User: The target is a TPM domain-containing protein from Bacteroidota.

Target sequence: MAIFSTSKKPLLSADEAQEVVGAIQYAEGITSGELRVYIESHCTYVNAADRAWEVFEQLKMHLTQQRNAVLIYMALKDRQIAIVGDEGIHHKVGKEQYWKKELRILQDFCKEDKIVEGLVTVIKDIGTDLGTHFPHSEKEDKNEIPDDIVFGH

Starting binder: NKLVKEIKKKVKKAKKEFKKFKKKLGKDSKKVVKQVEKLFKYIEKALDEIEKDPKLDDKTKKKLARFYFFMFRQRFKAYIELIKEIEKERKKRQ

Folding the sequences together gives this model.
């Protein structure tokens, strides 16, 4: 499971979480890159991307061999989201403009209260692009980052 | 390690440039300025710990330092863009 959350109460229903996990598992099946979703209630940083980078490091996502992990961050109650990608994927997909494009897609779904649909859409987009640049390898997949959903703070 | 020292030097230079930039900012940017200063402290500490860690070989030290510098650049750039937006809004109110 690759969804992380800081809430003591579930921020996603079991069905919602399963749908997001399914999308993540699909994406990770076609790439050697790692993709995670981290969900919490509130963001204490002025900049959600700053919190996303803190979480990225805390989850040790920088330790992939090809520096190709991606984190989707959400603070649901504060309505703040960010998408951050490590250096290996960042340069290959078009840098800041790529992440801004994917973030806008997710934002548009969230404005319509379609959070799960937005996550699934963006996960599949990023997964496809990860697959193009970092095709799946069974040797690499087993040693990097676990797929678990973790509810954090 | 030459790369770790080079990265520390670049972060220190960015810190000096930010101190000059900071003097031009209004009160509305103070909260963001504090977070930028916290970022500098964090990155400098991380790079010092990497440089001094006897358990890390030179290859690993380089790899980690590159990550921290990449992360620093992404976070710093985002903060600078946010500060510019805050200062733009302040000028509109005048």
């Amino acid at each position: 499971m690759a969804i992380f959350s800081t809430s003591k109460k579930p921020l996603l229903s079991a069905d919602e979480a399963q749908e997001v996990v399914g999308a993540i598992q699909y994406a990770e099946g076609i790439t050697s890159g790692e993709l995670r979703v981290y969900i919490e209630s509130h963001c204490t940083y002025v900049n959600a991307a700053d919190r996303a980078w803190e979480v990225f490091e805390q989850l040790k996502m920088h330790l992939t061999q090809q520096r190709n992990a991606v984190l989707i961050y959400m603070a649901l109650k504060d309505r703040q989201i960010a998408i951050v990608g490590d250096e290996g994927i960042h340069h290959k997909v078009g840098k800041e403009q790529y992440w801004k494009k994917e973030l806008r897609i997710l934002q548009d779904f969230c404005k319509e209260d379609k959070i799960v649909e937005g996550l699934v859409t963006v996960i599949k987009d990023i997964g496809t692009d990860l697959g193009t640049h970092f095709p799946h390898s069974e040797k690499e997949d087993k040693n990097e980052i676990p797929d678990d959903i973790v509810f954090g703070h | 390690n030459k790369l770790v020292k080079e990265i520390k030097k670049k972060v220190k230079k960015a810190k000096k440039e930010f101190k000059k930039f900071k003097k031009k900012l209004g009160k509305d940017s103070k909260k963001v300025v504090k977070q930028v200063e916290k970022l500098f402290k964090y990155i400098e500490k991380a790079l010092d710990e990497i440089e001094k860690d006897p358990k890390l070989d030179d290859k690993t030290k380089k790899k980690l330092a590159r990550f921290y510098f990449f992360m620093f650049r992404q976070r710093f750039k985002a903060y600078i863009e946010l500060i510019k937006e805050i200062e733009k809004e302040r000028k509109k109110r005048q």

Expert: All structures and outcomes here are computed predictions, not measurements, and real binding may differ.

User: Is A78→G + L82→M, in the binder's third helix, harmful or helpful?

Expert: A78 only grazes target N47, and L82 target V46. The pair is helpful, apparently: predicted binding improves, and this mutant becomes the parent sequence. G78 still grazes N47, while M82 rests against both loop residues. Methionine's longer, flexible chain may reach them better, though neither substitution is tested alone.

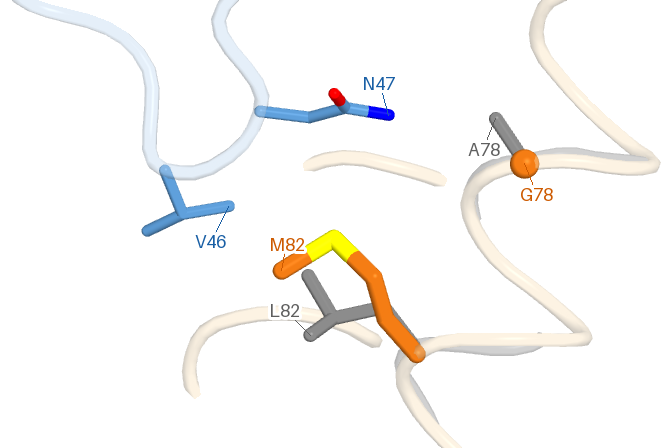
A78→G + L82→M near target V46 and N47, with old side chains gray, new ones orange and target residues blue. Throughout, dashed lines are the polar contacts of just the one model drawn; the text goes by what most predictions agree on, which may be fewer bonds.

User: Does Q35→I + R75→Y make this binder stickier?

Expert: Q35, in helix 2, lies against target Y45 and V46 and hydrogen-bonds to the V46 backbone. R75, in helix 3, forms a salt bridge with target D50 and leans on W53. No, the mutant is predicted to be far less sticky. It cannot be placed reliably, perhaps because isoleucine's side chain cannot hydrogen-bond and tyrosine lacks arginine's charge.

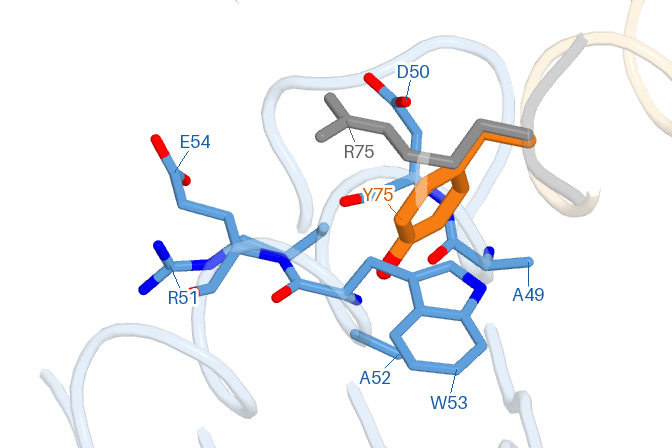
R75→Y overlaid on the parent's pose, near target D50 and W53.

User: Does R66→E + R75→N weaken binding?

Expert: R66, in helix 3, skims target R67 and E87, while R75 pairs with target D50. Yes, predicted binding falls sharply, with no dependable arrangement. Short, neutral asparagine probably cannot replace the salt bridge.

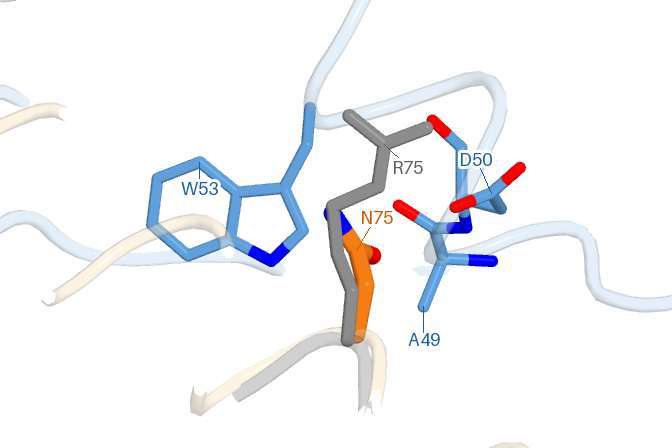
R75→N overlaid on the parent's pose, near target D50 and W53.

User: Is R66→E + Y79→R harmful or helpful?

Expert: R66 is peripheral, while Y79, in helix 3, touches target N47 and hydrogen-bonds to D50. Very harmful, the prediction suggests. R79 gains a salt bridge to D50, but binder Q35 loses its backbone hydrogen bond and binder M82 leaves target V46. The new charge pair may come at the expense of the hold on that loop.

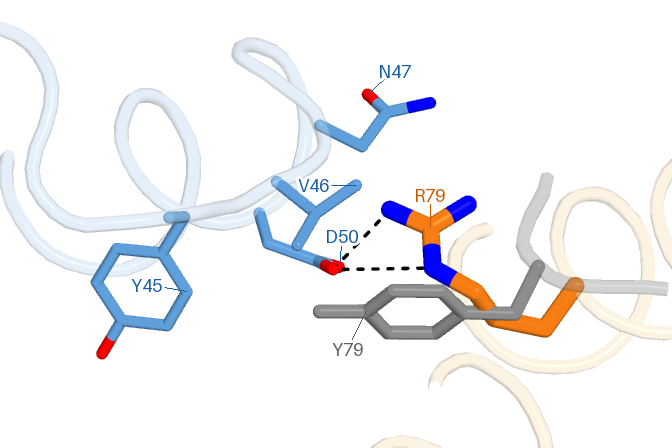
Y79→R beside target V46, N47 and D50.

User: Does R66→H + R75→L make the binder stickier?

Expert: These arginines respectively brush target R67 and E87 and engage target D50 and W53. No, it is expected to be much less sticky, and its position is uncertain. Leucine is hydrophobic but plausibly offers D50 nothing.

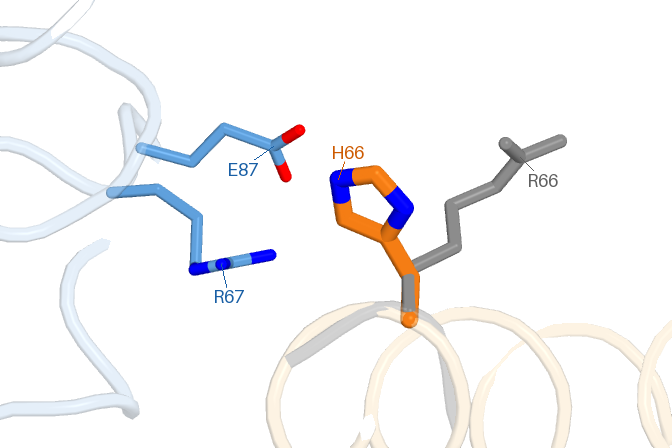
R66→H overlaid on the parent's pose, near target R67 and E87.

User: Does F67→R + E81→K weaken binding?

Expert: Both are in helix 3: F67 nestles among target W53, F56, H62, R67 and D86, and E81 just reaches target K100. Yes, modelled binding is far weaker. The new arginine hydrogen-bonds to the backbone of target H62 and T64 but leaves W53 and F56, and K81 has no lasting contact. Lost aromatic packing and repulsion from the target's own R67 are likely costs.

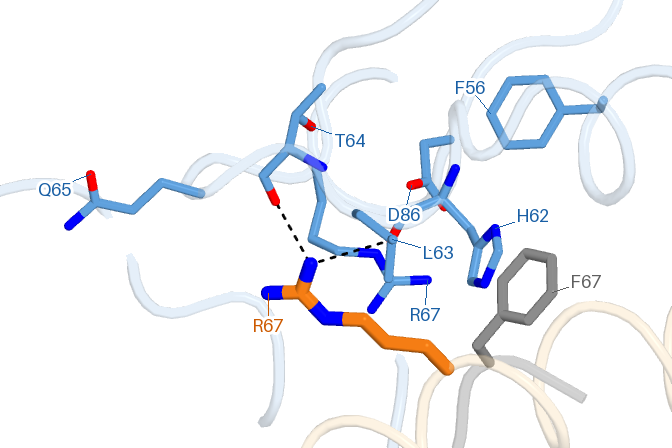
F67→R among target F56, H62, T64 and R67.

User: Is R66→W + M82→Y harmful or helpful?

Expert: R66 hardly meets the target, whereas M82 covers target V46 and N47. Apparently very harmful to predicted binding. W66 finds no steady partner, Y82 keeps only V46, and binder K63 loses a hydrogen bond to the target T64 backbone. The bulky rings may shift the helix.

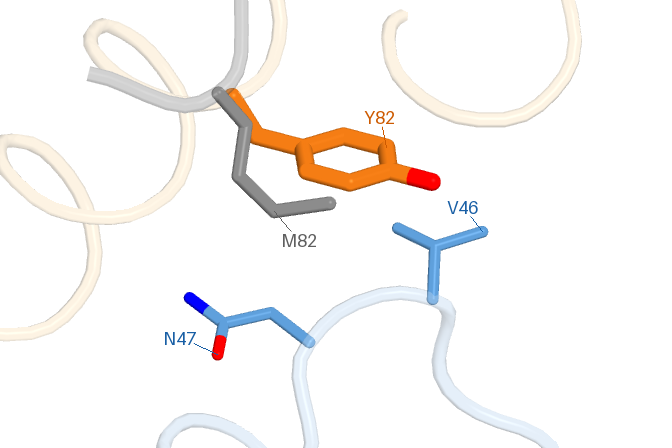
M82→Y beside target V46 and N47.

User: Does K31→A + R75→H make the binder stickier?

Expert: K31, in helix 2, grazes target V46, and R75 bridges to target D50. No, far less sticky by prediction, with no trustworthy placement. Histidine, shorter and mostly uncharged, is probably a poor partner for aspartate.

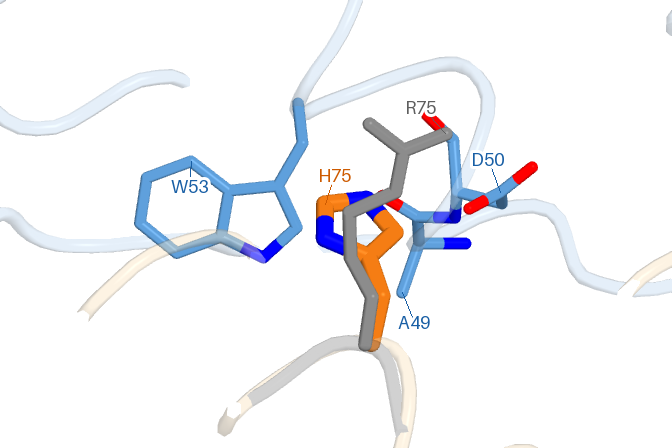
R75→H overlaid on the parent's pose, near target D50 and W53.

User: Does F67→S + E81→K weaken binding?

Expert: F67 occupies the target's aromatic patch, and E81 sits at the fringe near target K100. Yes, it is predicted to. Of the old partners, S67 keeps only H62. Binder M71 picks up target E57 and H62, but that seemingly cannot replace the missing ring.

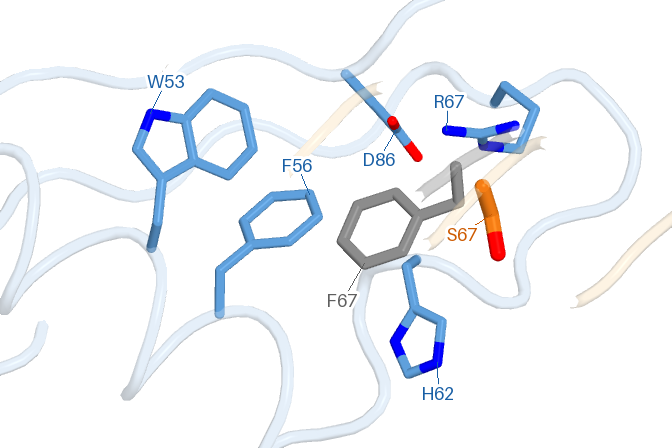
F67→S near target W53, F56 and H62.

User: Is F70→Y + K84→E, both in helix 3, harmful or helpful?

Expert: F70 lies against target W53, D86, E87 and H90, while K84 has no steady contact. Harmful, according to the prediction. Y70 keeps those partners and E84 stays unengaged. Binder K63 loses its backbone bond, and binder F67 trades target D86 for E57, but these shifts don't clearly explain the decline.

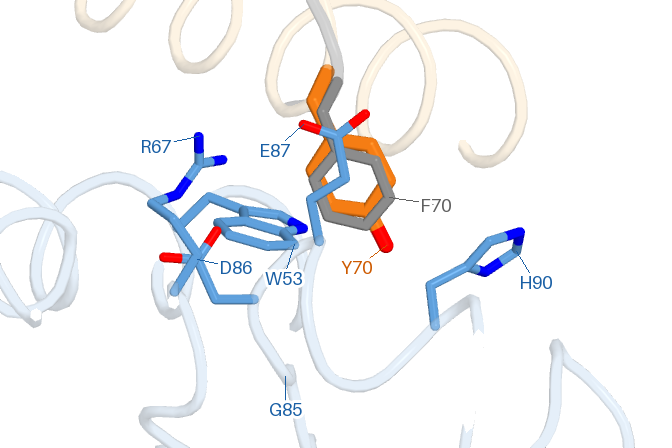
F70→Y among target W53, D86, E87 and H90.

User: Does F67→R + M82→N make the binder stickier?

Expert: F67 sits on target W53 and F56, and M82 on target V46 and N47. No, it is computed to be much less sticky, without a settled position. Making both hydrophobic contacts polar is a plausible cause.

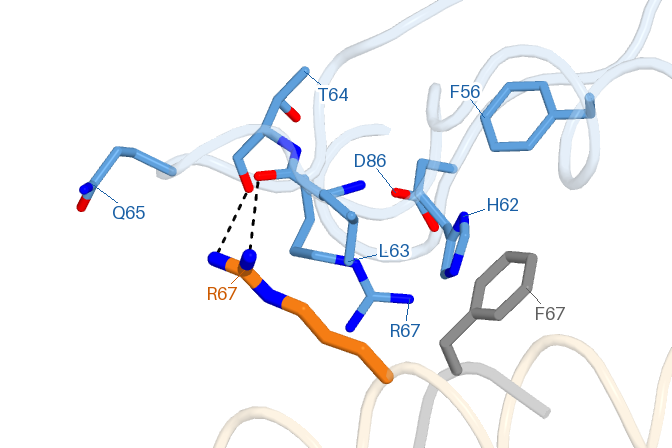
F67→R near target F56, H62 and R67.

User: Does K63→N + F70→L weaken binding?

Expert: K63, in helix 3, bonds to the target T64 backbone, and F70 spans target W53, D86, E87 and H90. Yes, predicted binding drops steeply, and the new contacts are uncertain. Asparagine may be too short, and leucine may miss the ring's broad packing.

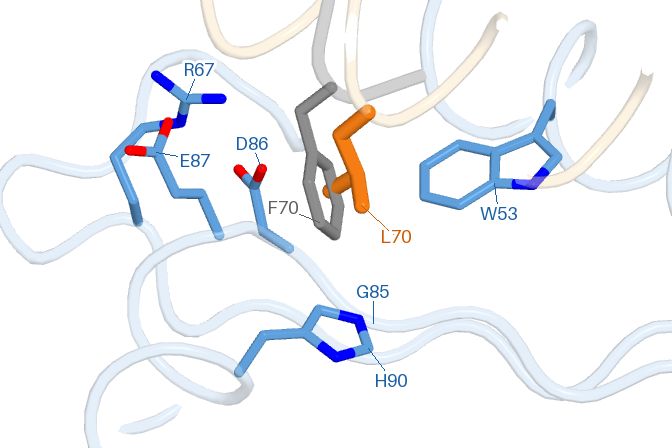
F70→L near target W53, D86, E87 and H90.

User: Is Q35→M + M71→L harmful or helpful?

Expert: Q35 holds target Y45 and V46, and M71, in helix 3, touches target W53. Very harmful, as modelled. L71 keeps W53 and adds target E57, but M35 merely rests on V46. Losing glutamine's hydrogen bond probably matters, though L71 may contribute.

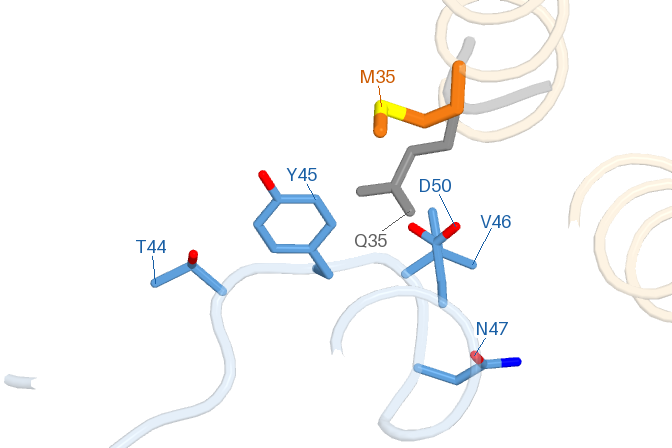
Q35→M beside target Y45 and V46.

User: Does V32→F + F67→Q make the binder stickier?

Expert: V32, in helix 2, skims target V46, and F67 fills the aromatic patch. No, expect it to be far less sticky. No reliable complex emerges; glutamine likely suits the patch poorly, and F32 might crowd the loop.

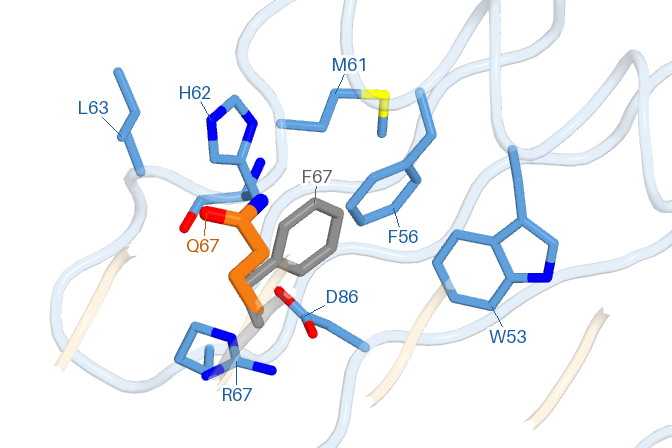
F67→Q overlaid on the parent's pose, near target W53, F56 and H62.

User: Does F70→Y + Y79→N weaken binding?

Expert: F70 contacts target W53, D86, E87 and H90, while Y79 rests on target N47 and D50, hydrogen-bonding to the latter. No, it strengthens predicted binding, and this mutant becomes the parent sequence. Y70 keeps all but H90, and N79 hydrogen-bonds to both N47 and D50. Binder Q35 adds a bond to the target T44 backbone and binder V32 settles on target V46, although K63 loses its bond. Since F70→Y also appears in a losing mutant, compact N79 is the likelier cause, perhaps letting the loop sit closer, but it is not isolated.

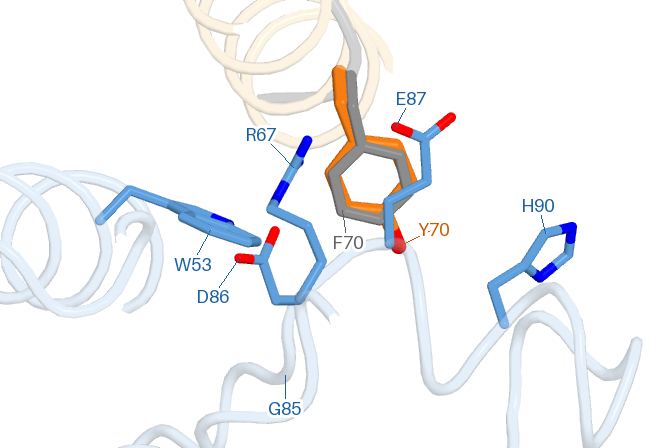
F70→Y beside target W53, D86, E87 and H90.

User: Is D28→E + K62→T harmful or helpful?

Expert: Neither D28, in helix 2, nor K62, in helix 3, steadily touches the target. Neutral, apparently: predicted binding is about the same, and the parent sequence stays. The replacements make no lasting contact either, which probably explains it.

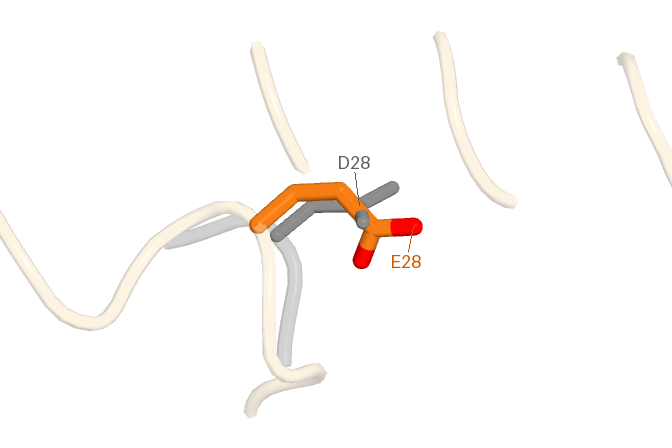
D28→E, with no target residue near enough to draw.

User: Does R75→V + N79→W make the binder stickier?

Expert: Both residues engage target D50, with R75 also on W53 and N79 on N47. No, far less sticky in the prediction, with no convincing placement. Hydrophobic replacements probably deprive D50 of its polar partners.

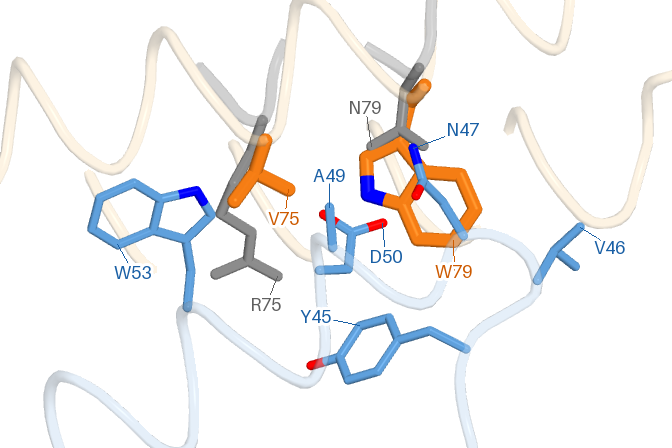
R75→V + N79→W overlaid on the parent's pose, near target N47, D50 and W53.

User: Does K31→I + Q35→V weaken binding?

Expert: K31 lies on target V46, while Q35 bonds to the backbone of target T44 and V46. Yes, predicted binding is much weaker, and the geometry is unresolved. Valine's side chain cannot make those bonds, a likely part of the loss.

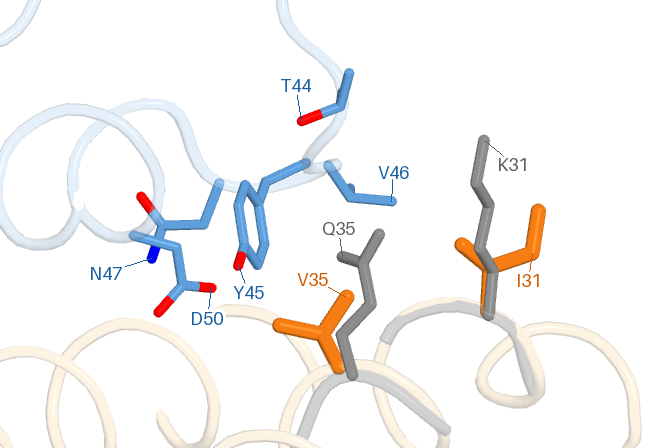
K31→I + Q35→V overlaid on the parent's pose, near target T44, Y45 and V46.

User: Which design comes out best, and what does this target want?

Expert: The best carries F70→Y + A78→G + Y79→N + L82→M. It is predicted to bind far better than the start, with a confidently modelled interface.

Final binder: NKLVKEIKKKVKKAKKEFKKFKKKLGKDSKKVVKQVEKLFKYIEKALDEIEKDPKLDDKTKKKLARFYFYMFRQRFKGNIEMIKEIEKERKKRQ

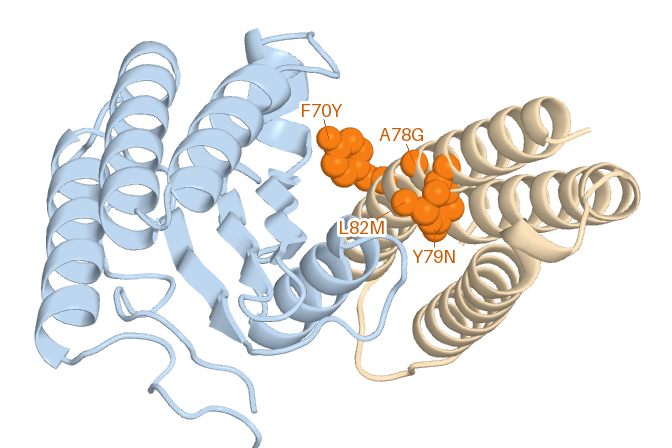
The final complex, with the target pale blue, the binder pale orange and side chains differing from the start as orange spheres.

The predictions favor a third helix that surrounds target W53 with aromatic rings at binder positions 67 and 70, supported by M71 and Q74. They favor arginine at 75 for target D50, a small hydrogen-bonding asparagine at 79 for target N47 and D50, and flexible methionine at 82 for target V46 and N47. From helix 2, glutamine at 35 bonds to that loop's backbone while K31 and V32 cover target V46. Binder Y42 and Y68 hydrogen-bond to target E57, and binder R73 and K77 pair with target E87 and E96 respectively, though no mutant tests these.

Because substitutions come in pairs, individual blame is inferred. Still, the predictions argue against replacing R75, making position 67 polar or making position 35 hydrophobic, and a new salt bridge or hydrogen bond is no assurance of gain when existing contacts are lost.